# Designing a minibinder for a Rhipicephalus zinc-finger protein

How can a small protein cover greasy side chains, pair with an exposed strand edge and accommodate the charges around them? That is the problem posed by this site on a putative C2H2-type zinc-finger protein from Rhipicephalus. All structures and outcomes here are computed, with each mutation's effect inferred from a predicted complex rather than measured.

Target, possibly one domain of the protein: MAASIEPLFLPSRNQDKKDTNTSEVVCVFCDISFLVDKSFQGLLSHLLTEHKLVVSNFTGVADPPRYFAYWKKRFREVSDIADVCVTMKTNSGDDDVGPRETFLLLSEKLPEDDAIRWKLRKSKLDDVLASQELERTDTSFRRTCLFCKQVFTGNRATLLNHMARDHNFSVGRPDNLVYVEELLDILQDKLSNMQCLYCEKTFKDWQILKEHMRKNSTRR

Starting binder, 94 residues: GLDFDPANYFATIMLEAAEALLLFFEDLSEDQKVDLYAEFADEVADVEPDDGDDFEYSARVTRDDGIYFEMIFTADDDGLTVDAYFGSDDDDDD

Structure prediction before any mutation:
């Protein structure tokens, strides 16, 4: 039913806000640093244009700041970068073999790059599983429903079930939800701005917004 | 560990390198880069490594307009190297 809400479980907004001052990533070859964002395009472009380094399939890297910190250290330790990268050479452009451009490629097909990417994925999965266990066993949970004044304590599933049953609002597959407090904070902020949780349209008052969301959460 | 299929391993690296290097080729339009990459990928899919010496994969595409792109992937004691060449074979019919 609402099983299509995959991206909501990525708490990018709260994470970005909390980590802005301490979440810079430094170039693996020089001292220029970049703010952590969701795409890392500034750092990736800098690596290509200033250092001729390409990281393949970057979207598959689970924890980019730790990934780049790893390679920054490793590039200082190795005697020859060709031992840990693919070396790409090109003679493009001219009619004769002039000076060759040399690029470096990090790829998950390389054993060391695969190992660090896997370690980071495993670490992130372990963190998620630990959060699920803490949320499952946490009796200190306390939160007001997004749509009424009822307060729920102890078990986050009770609140989620209440919102689904009494307000026709589901946040997806309950078994896959983690970081429920952060999700609820994001949703509460949207509602405080009179913004629909399904389509992001803004409305003039709560009653109009609530009726609009009721129509969007069910078959018309 | 390594992937389960050496041909897949080399082909994947060649395609990753091709994608990266085609971004660098400023003389090609985006449509030309897309077409060239797709044709090159078809050629890479048919390549078998030369297991007589060091591992070497080679693939080349030449388009009807004479533009070509070739890559030679080598795995040896010096590491993993991809040599890439592009240009025009618009030679020469006398």
């Amino acid at each position: 039913m609402a099983a299509s809400i995959e991206p909501l479980f990525l708490p990018s907004r709260n994470q970005d806000k909390k980590d802005t001052n301490t979440s810079e990533v430094v170039c693996v070859f020089c001292d220029i640093s970049f703010l952590v964002d969701k795409s890392f395009q500034g750092l990736l472009s800098h690596l290509l244009t200033e250092h001729k380094l390409v990281v393949s399939n970057f979207t598959g890297v689970a924890d980019p700041p730790r990934y780049f910190a790893y390679w920054k250290k490793r590039f200082r330790e190795v005697s020859d970068i060709a031992d840990v990268c693919v070396t790409m050479k090109t003679n493009s452009g001219d009619d004769d073999v002039g000076p060759r451009e040399t690029f470096l490629l990090l790829s998950e097909k390389l054993p060391e790059d695969d190992a660090i990417r896997w370690k980071l994925r495993k670490s992130k999965l372990d963190d998620v599983l630990a959060s699920q266990e803490l949320e499952r066993t946490d009796t200190s949970f306390r939160r007001t429903c997004l749509f009424c004044k009822q307060v729920f304590t102890g078990n986050r599933a009770t609140l989620l079930n209440h919102m689904a049953r009494d307000h026709n609002f589901s946040v997806g597959r309950p078994d896959n939800l983690v970081y429920v407090e952060e999700l609820l904070d994001i949703l509460q902020d949207k509602l405080s701005n009179m913004q629909c949780l399904y389509c992001e349209k803004t409305f003039k008052d709560w009653q109009i917004l609530k009726e609009h969301m009721r129509k969007n959460s069910t078959r018309r | 560990g390594l992937d389960f299929d050496p041909a897949n391993y080399f082909a994947t690296i060649m395609l990753e390198a091709a994608e990266a290097l085609l971004l660098f080729f400023e003389d090609l339009s985006e449509d030309q880069k897309v077409d060239l990459y797709a044709e090159f990928a078809d050629e890479v899919a048919d390549v078998e490594p030369d297991d007589g010496d060091d591992f070497e994969y080679s693939a080349r595409v030449t388009r009807d307009d004479g533009i070509y792109f070739e890559m030679i992937f080598t795995a040896d004691d010096d590491g993993l190297t991809v040599d890439a060449y592009f240009g025009s074979d618009d030679d020469d019919d006398d």

The binder meets the target mainly through its first helix and third strand. Each trial mutates the template, meaning the best design so far. Target residues are labelled as such; all others are the binder's.

## Trial 1

Q: Helix residue A17 rests against target M88. What does A17F do?

A: Predicted binding is about the same, so the template stays. The ring reaches target V54, M88, F103, L104 and L105, but the binder shifts and loses other contacts, which may cancel the gain.

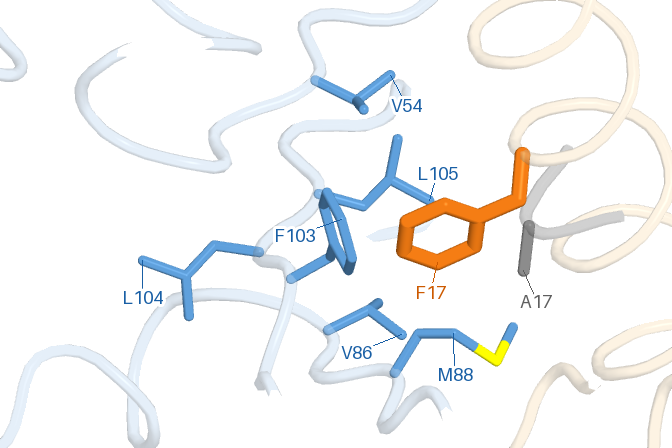
A17F with target V54, M88, F103 and L105; in close-ups the old side chain is gray, the new one orange and target residues blue. These views use one predicted model apiece and draw its polar contacts as dashes; only those that persist from model to model count as bonds in the text.

## Trial 2

Q: Helix residue I13 touches target V86 and K109. How does I13V fare?

A: It is predicted to weaken binding and is dropped. Valine retains only target K109 and, being one carbon smaller, may fill this space less well.

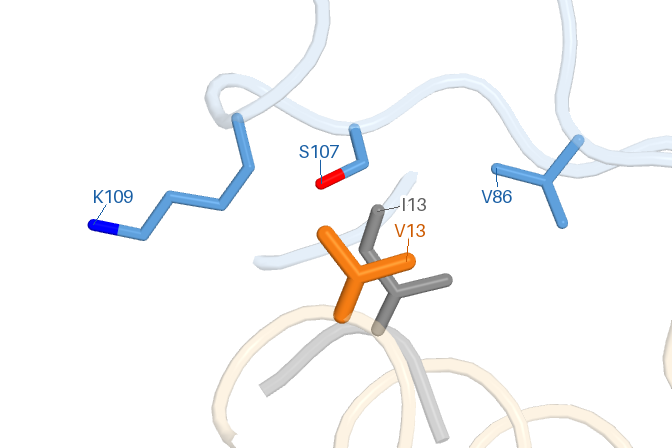
I13V with target V86, S107 and K109.

## Trial 3

Q: A17 touches target M88. On the strand, L80 touches target V86 and pairs its backbone with target T87, while A84 pairs with target K89 and N91. What follows from A17I + L80F + A84P?

A: The variant is predicted to bind far worse and is discarded. It cannot be placed reliably. Proline lacks the backbone NH used in strand pairing, making it a suspect, though no mutation is isolated here.

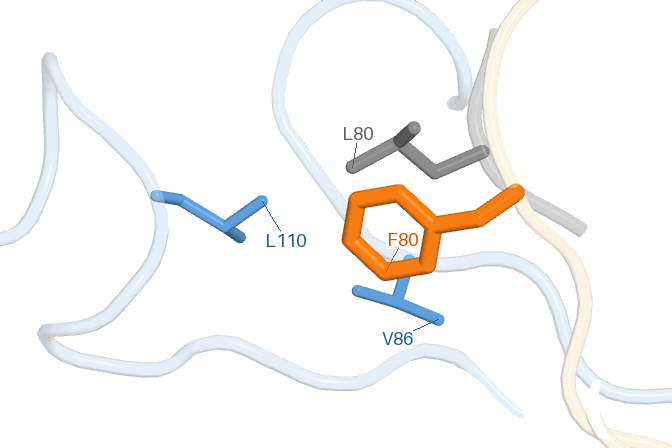
L80F with target V86 and L110.

## Trial 4

Q: Helix residue T12 touches target K109, loop residue G79 grazes target A82, and A84 pairs with the target strand. What about T12Y + G79M + A84K?

A: Predicted binding weakens greatly, and the template stays. No dependable docking emerges. Three larger side chains may crowd the interface, but their effects cannot be separated.

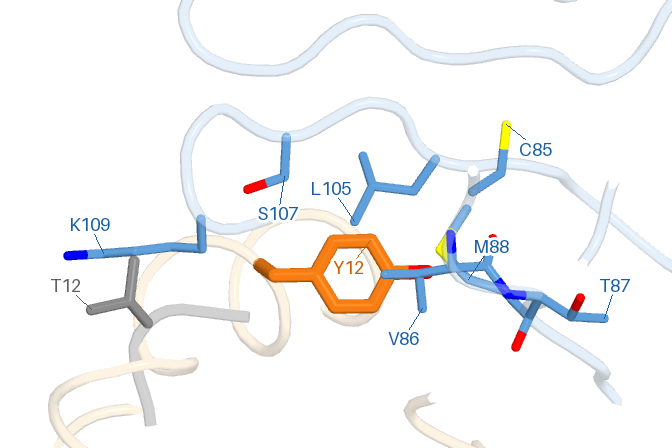
T12Y, laid onto the earlier design's pose, with target V86, S107 and K109.

## Trial 5

Q: I13 contacts target V86 and K109, while strand residue F86 brushes target G93. What does I13L + F86L do?

A: Predicted binding hardly moves, and neither is kept. L86 grazes target N91 and G93. L13 loses target V86 just as valine did, so that loss alone cannot explain trial 2; retaining isoleucine's bulk may matter more.

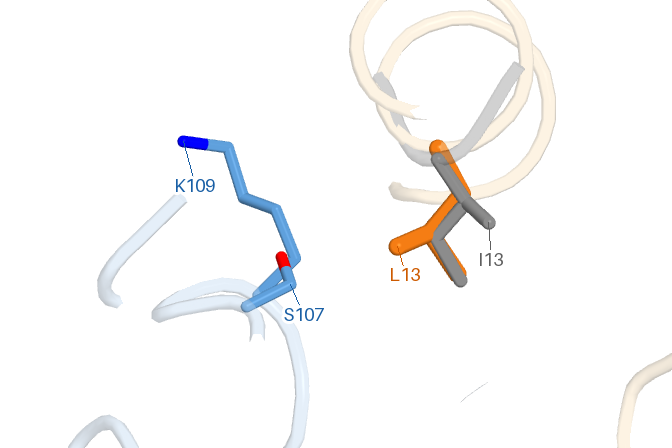
I13L, with the old binder laid onto the new pose, beside target S107 and K109.

## Trial 6

Q: Loop residue D3 has no lasting contact, while helix residue L21 lies against target M88 and F103. How does D3R + L21I fare?

A: The pair is predicted to bind worse and is dropped. R3 stays unengaged, and I21 trades both hydrophobic partners for target T90. Branching nearer the backbone may suit this patch poorly, though D3R could contribute.

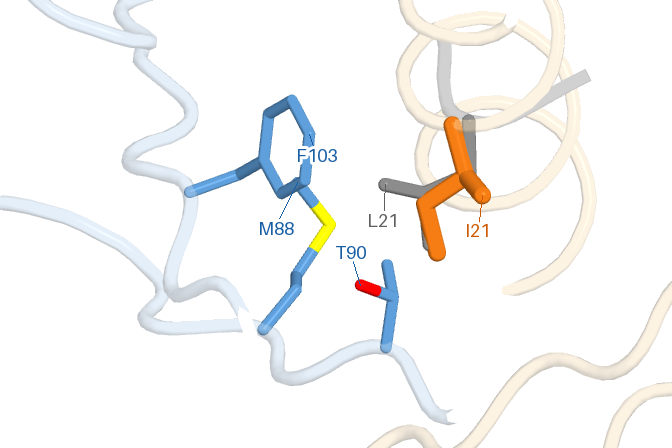
L21I with target M88, T90 and F103.

## Trial 7

Q: L80 touches target V86 and pairs with target T87. What does L80F do alone?

A: Predicted binding holds level, leaving the template unchanged. The ring keeps both contacts and adds target L110. It seems to fit, so L80F alone does not explain trial 3.

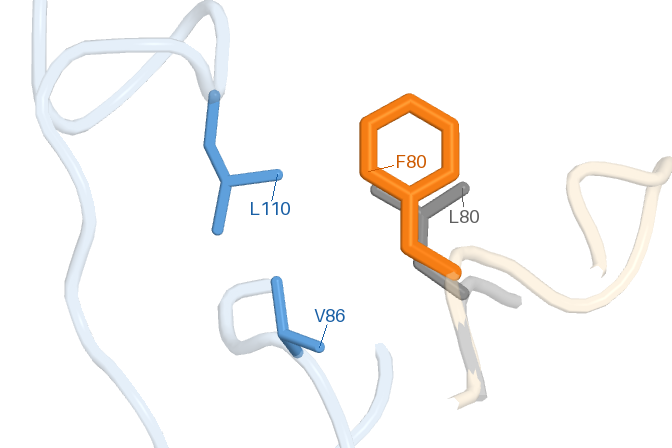
L80F with target V86 and L110.

## Trial 8

Q: Strand residue Y85 touches target N91 and hydrogen-bonds to target R100. What follows from Y85F?

A: It is predicted to strengthen binding and becomes the template. Without the hydroxyl, the ring lies against target R100, as does D83. Closer nonpolar contact with arginine might help, but the contacts offer no clear explanation.

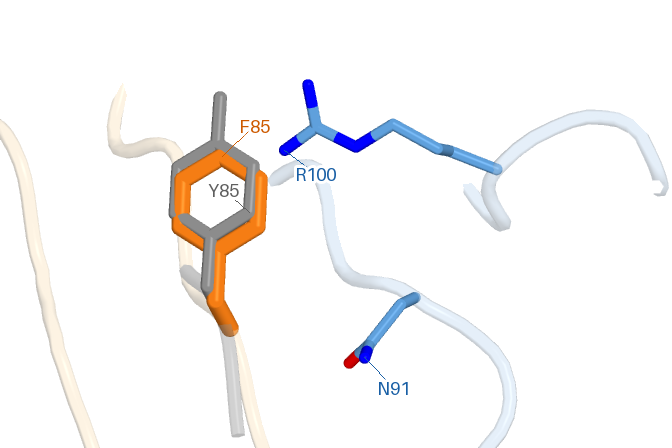
Y85F with target N91 and R100.

## Trial 9

Q: T12 touches target K109, and loop residue F25 touches target G93. What does T12D + F25N do?

A: This variant is predicted to bind better, and both mutations carry forward. D12 adds a salt bridge to target K109, while N25 makes no persistent contact. The charge pairing is a plausible cause, though it is not tested alone.

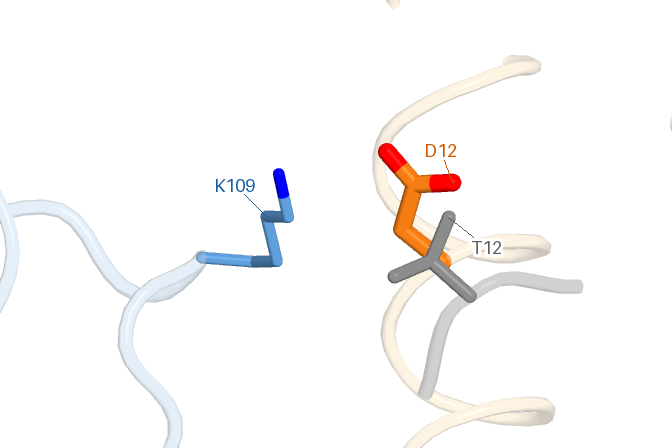
T12D with target K109.

## Trial 10

Q: Helix residue E16 touches target S56 and hydrogen-bonds to target S107, near the similarly charged target E108. L80 touches target V86 and L110, and strand residue V82 touches target M88; their backbones pair with the target strand. What about E16D + L80Y + V82L?

A: Binding is predicted to weaken sharply, so the template stays. D16 gains a salt bridge to target K109 and L82 keeps its pairing, but Y80 loses its backbone bond to target T87. Frayed strand pairing may outweigh the new bridge, although the blame cannot be assigned.

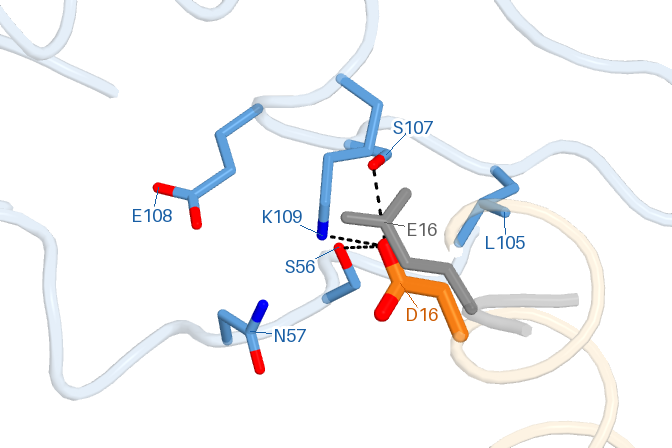
E16D with target S56, S107, E108 and K109.

## Trial 11

Q: D3 has no regular partner, and loop residue D27 skims target G93 and D94. How does D3G + D27N fare?

A: The pair is predicted to strengthen binding and joins the template. G3 remains unengaged, while N27 hydrogen-bonds to target D94 and the backbone of target S92. Replacing an acid with an amide plausibly turns repulsion into attraction, though D3G may share the credit.

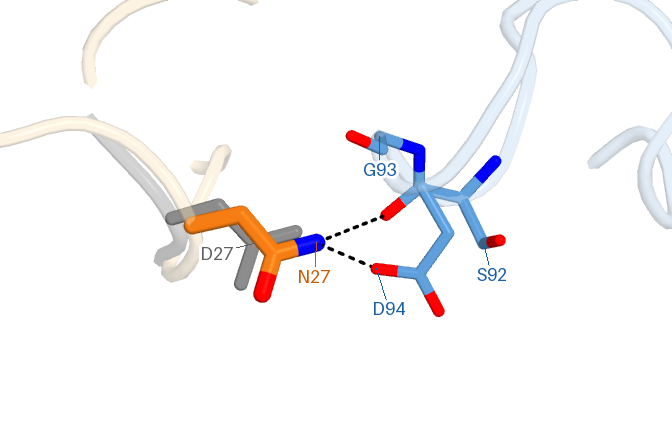
D27N with target S92, G93 and D94.

## Trial 12

Q: F85 lies against target R100. What does F85Q do?

A: No real change in binding is predicted, and F85 stays. Glutamine touches target N91 and hydrogen-bonds to target R100, much as tyrosine did. Neither having a ring nor lacking that bond therefore explains the advantage of phenylalanine over tyrosine.

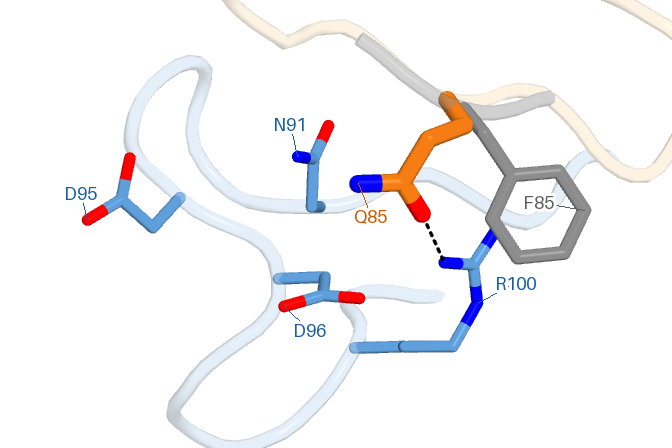
F85Q with target N91, D96 and R100.

## Trial 13

Q: E16 hydrogen-bonds to target S56 and S107, and the A84 backbone to target K89 and R100. What follows from E16F + A84R?

A: The variant is predicted to bind much worse and is discarded. The binder docks differently, with F16 against target V54, M88, F103 and L105, and R84 bonded to target N91. Losing the serine bonds or disturbing the strand could each be responsible.

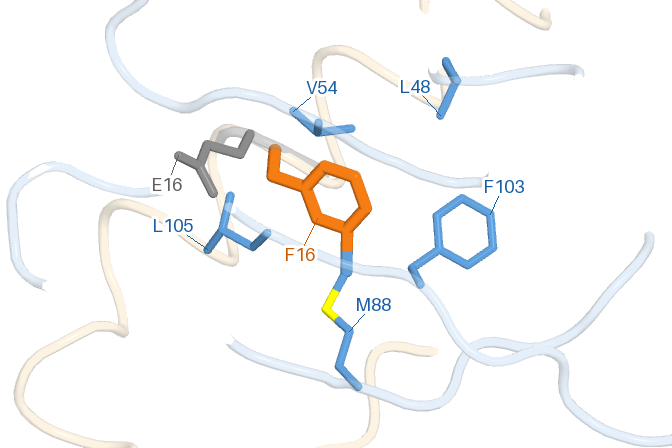
E16F, with the old binder laid onto the new pose, beside target V54, M88, F103 and L105.

## Trial 14

Q: Helix residue F24 touches target L48, V54 and F103, and strand residue D83 forms a salt bridge with target R100. What does F24I + D83E do?

A: Predicted binding is similar, so neither is kept. I24 retains target L48 and F103, E83 preserves the bridge, and A20 gains contact with target M88. Each replacement seems to preserve the chemistry of its position.

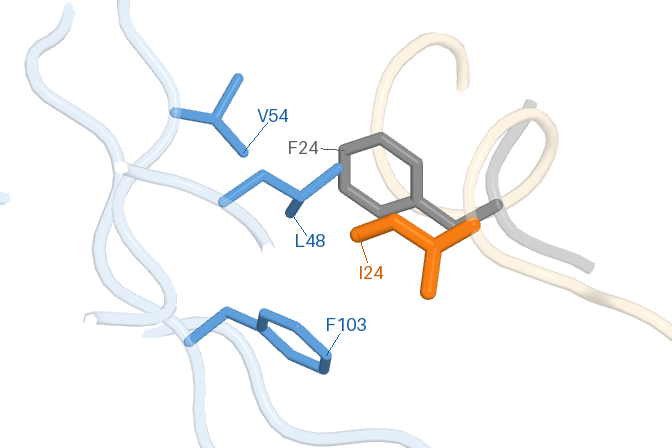
F24I with target L48, V54 and F103.

## Trial 15

Q: Helix residue Y9 grazes target K109, L110 and P111. F24 touches target L48, V54 and F103, while L80 touches target V86 and pairs with target T87. What about Y9V + F24I + L80I?

A: Together they are predicted to strengthen binding, and all enter the template. V9 settles against target K109, I24 retains target L48 and F103, and I80 keeps leucine's contacts. V82 gains target V86 and D83 gains target K89, suggesting a snugger strand. Isoleucine suits strands, but no single mutation can be credited.

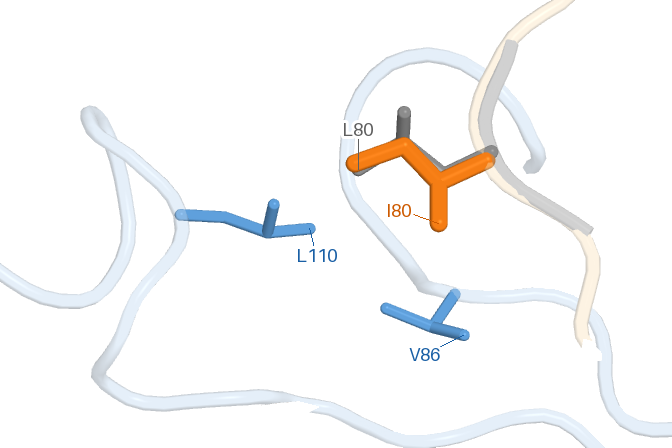
L80I with target V86 and L110.

## Trial 16

Q: F85 still rests on target R100. How does F85L fare?

A: It is predicted to bind about equally, and F85 remains. Leucine touches target N91, D96 and R100, while Y68 loses a hydrogen bond to target D96. Position 85 appears to accept varied side chains.

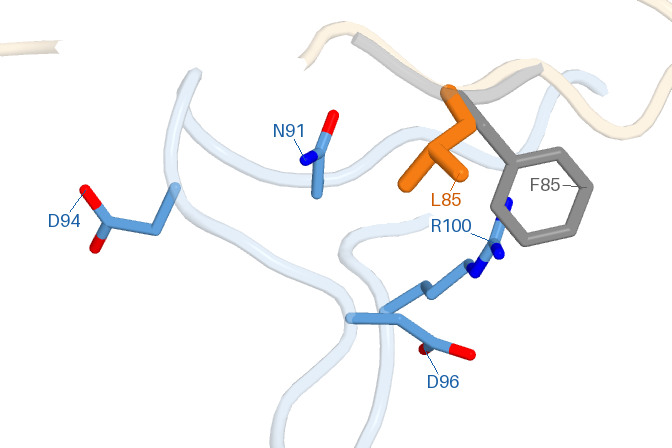
F85L with target N91, D96 and R100.

## Trial 17

Q: D83 touches target K89 and forms a salt bridge with target R100. What does D83S do?

A: Predicted binding is essentially unchanged, and D83 stays. Serine loses the bridge and only brushes target K89. The bridge may contribute little, perhaps because water competes for both charges.

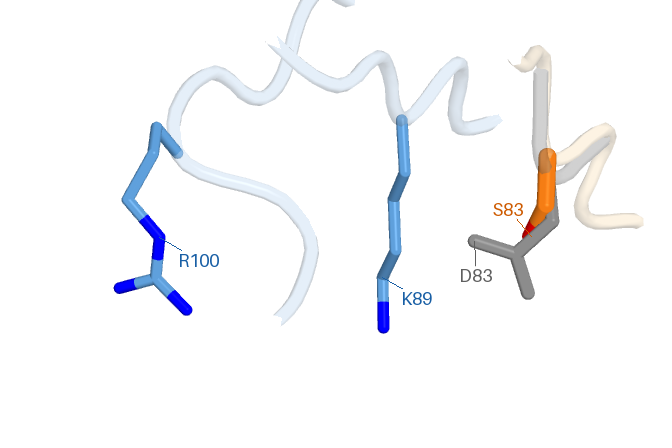
D83S with target K89 and R100.

## The final design

The best design comes from trial 15 and carries D3G + Y9V + T12D + F24I + F25N + D27N + L80I + Y85F. It is predicted to bind far better than the start, with a confidently modelled interface.

Final binder: GLGFDPANVFADIMLEAAEALLLINENLSEDQKVDLYAEFADEVADVEPDDGDDFEYSARVTRDDGIYFEMIFTADDDGITVDAFFGSDDDDDD

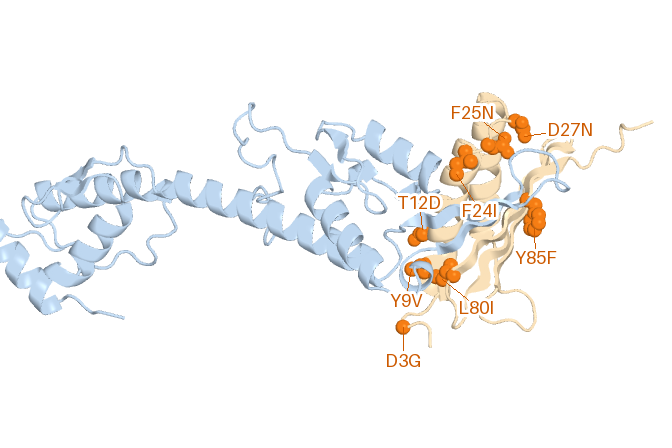
The final complex, with the target pale blue, the binder pale orange and side chains that differ from the start as orange spheres.

## What this target wants

The predictions favor a strand whose backbone at positions 80, 82 and 84 pairs with target T87 and K89. Hydrophobic I80 and V82 cover target V86 and M88, and position 84 is best left as alanine. Alongside, helix residues I13, A17, A20, L21 and I24 cover the nonpolar surface formed by target L48, V54, V86, M88 and F103.

At the rim, the predictions favor V9 and an acid at 12 beside target K109, E16 bonded to target S56 and S107, and a neutral amide at 27 near target D94. Most of that evidence comes from combined mutations. Position 83 tolerates serine or either acid, and at 85 phenylalanine beats tyrosine, with glutamine and leucine matching phenylalanine.

The predictions argue against valine at 13. Less certainly, since these come only in combinations, they disfavor isoleucine at 21, tyrosine at 80, replacing E16, and proline or long basic side chains at 84. Extra contacts alone do not ensure better predicted binding.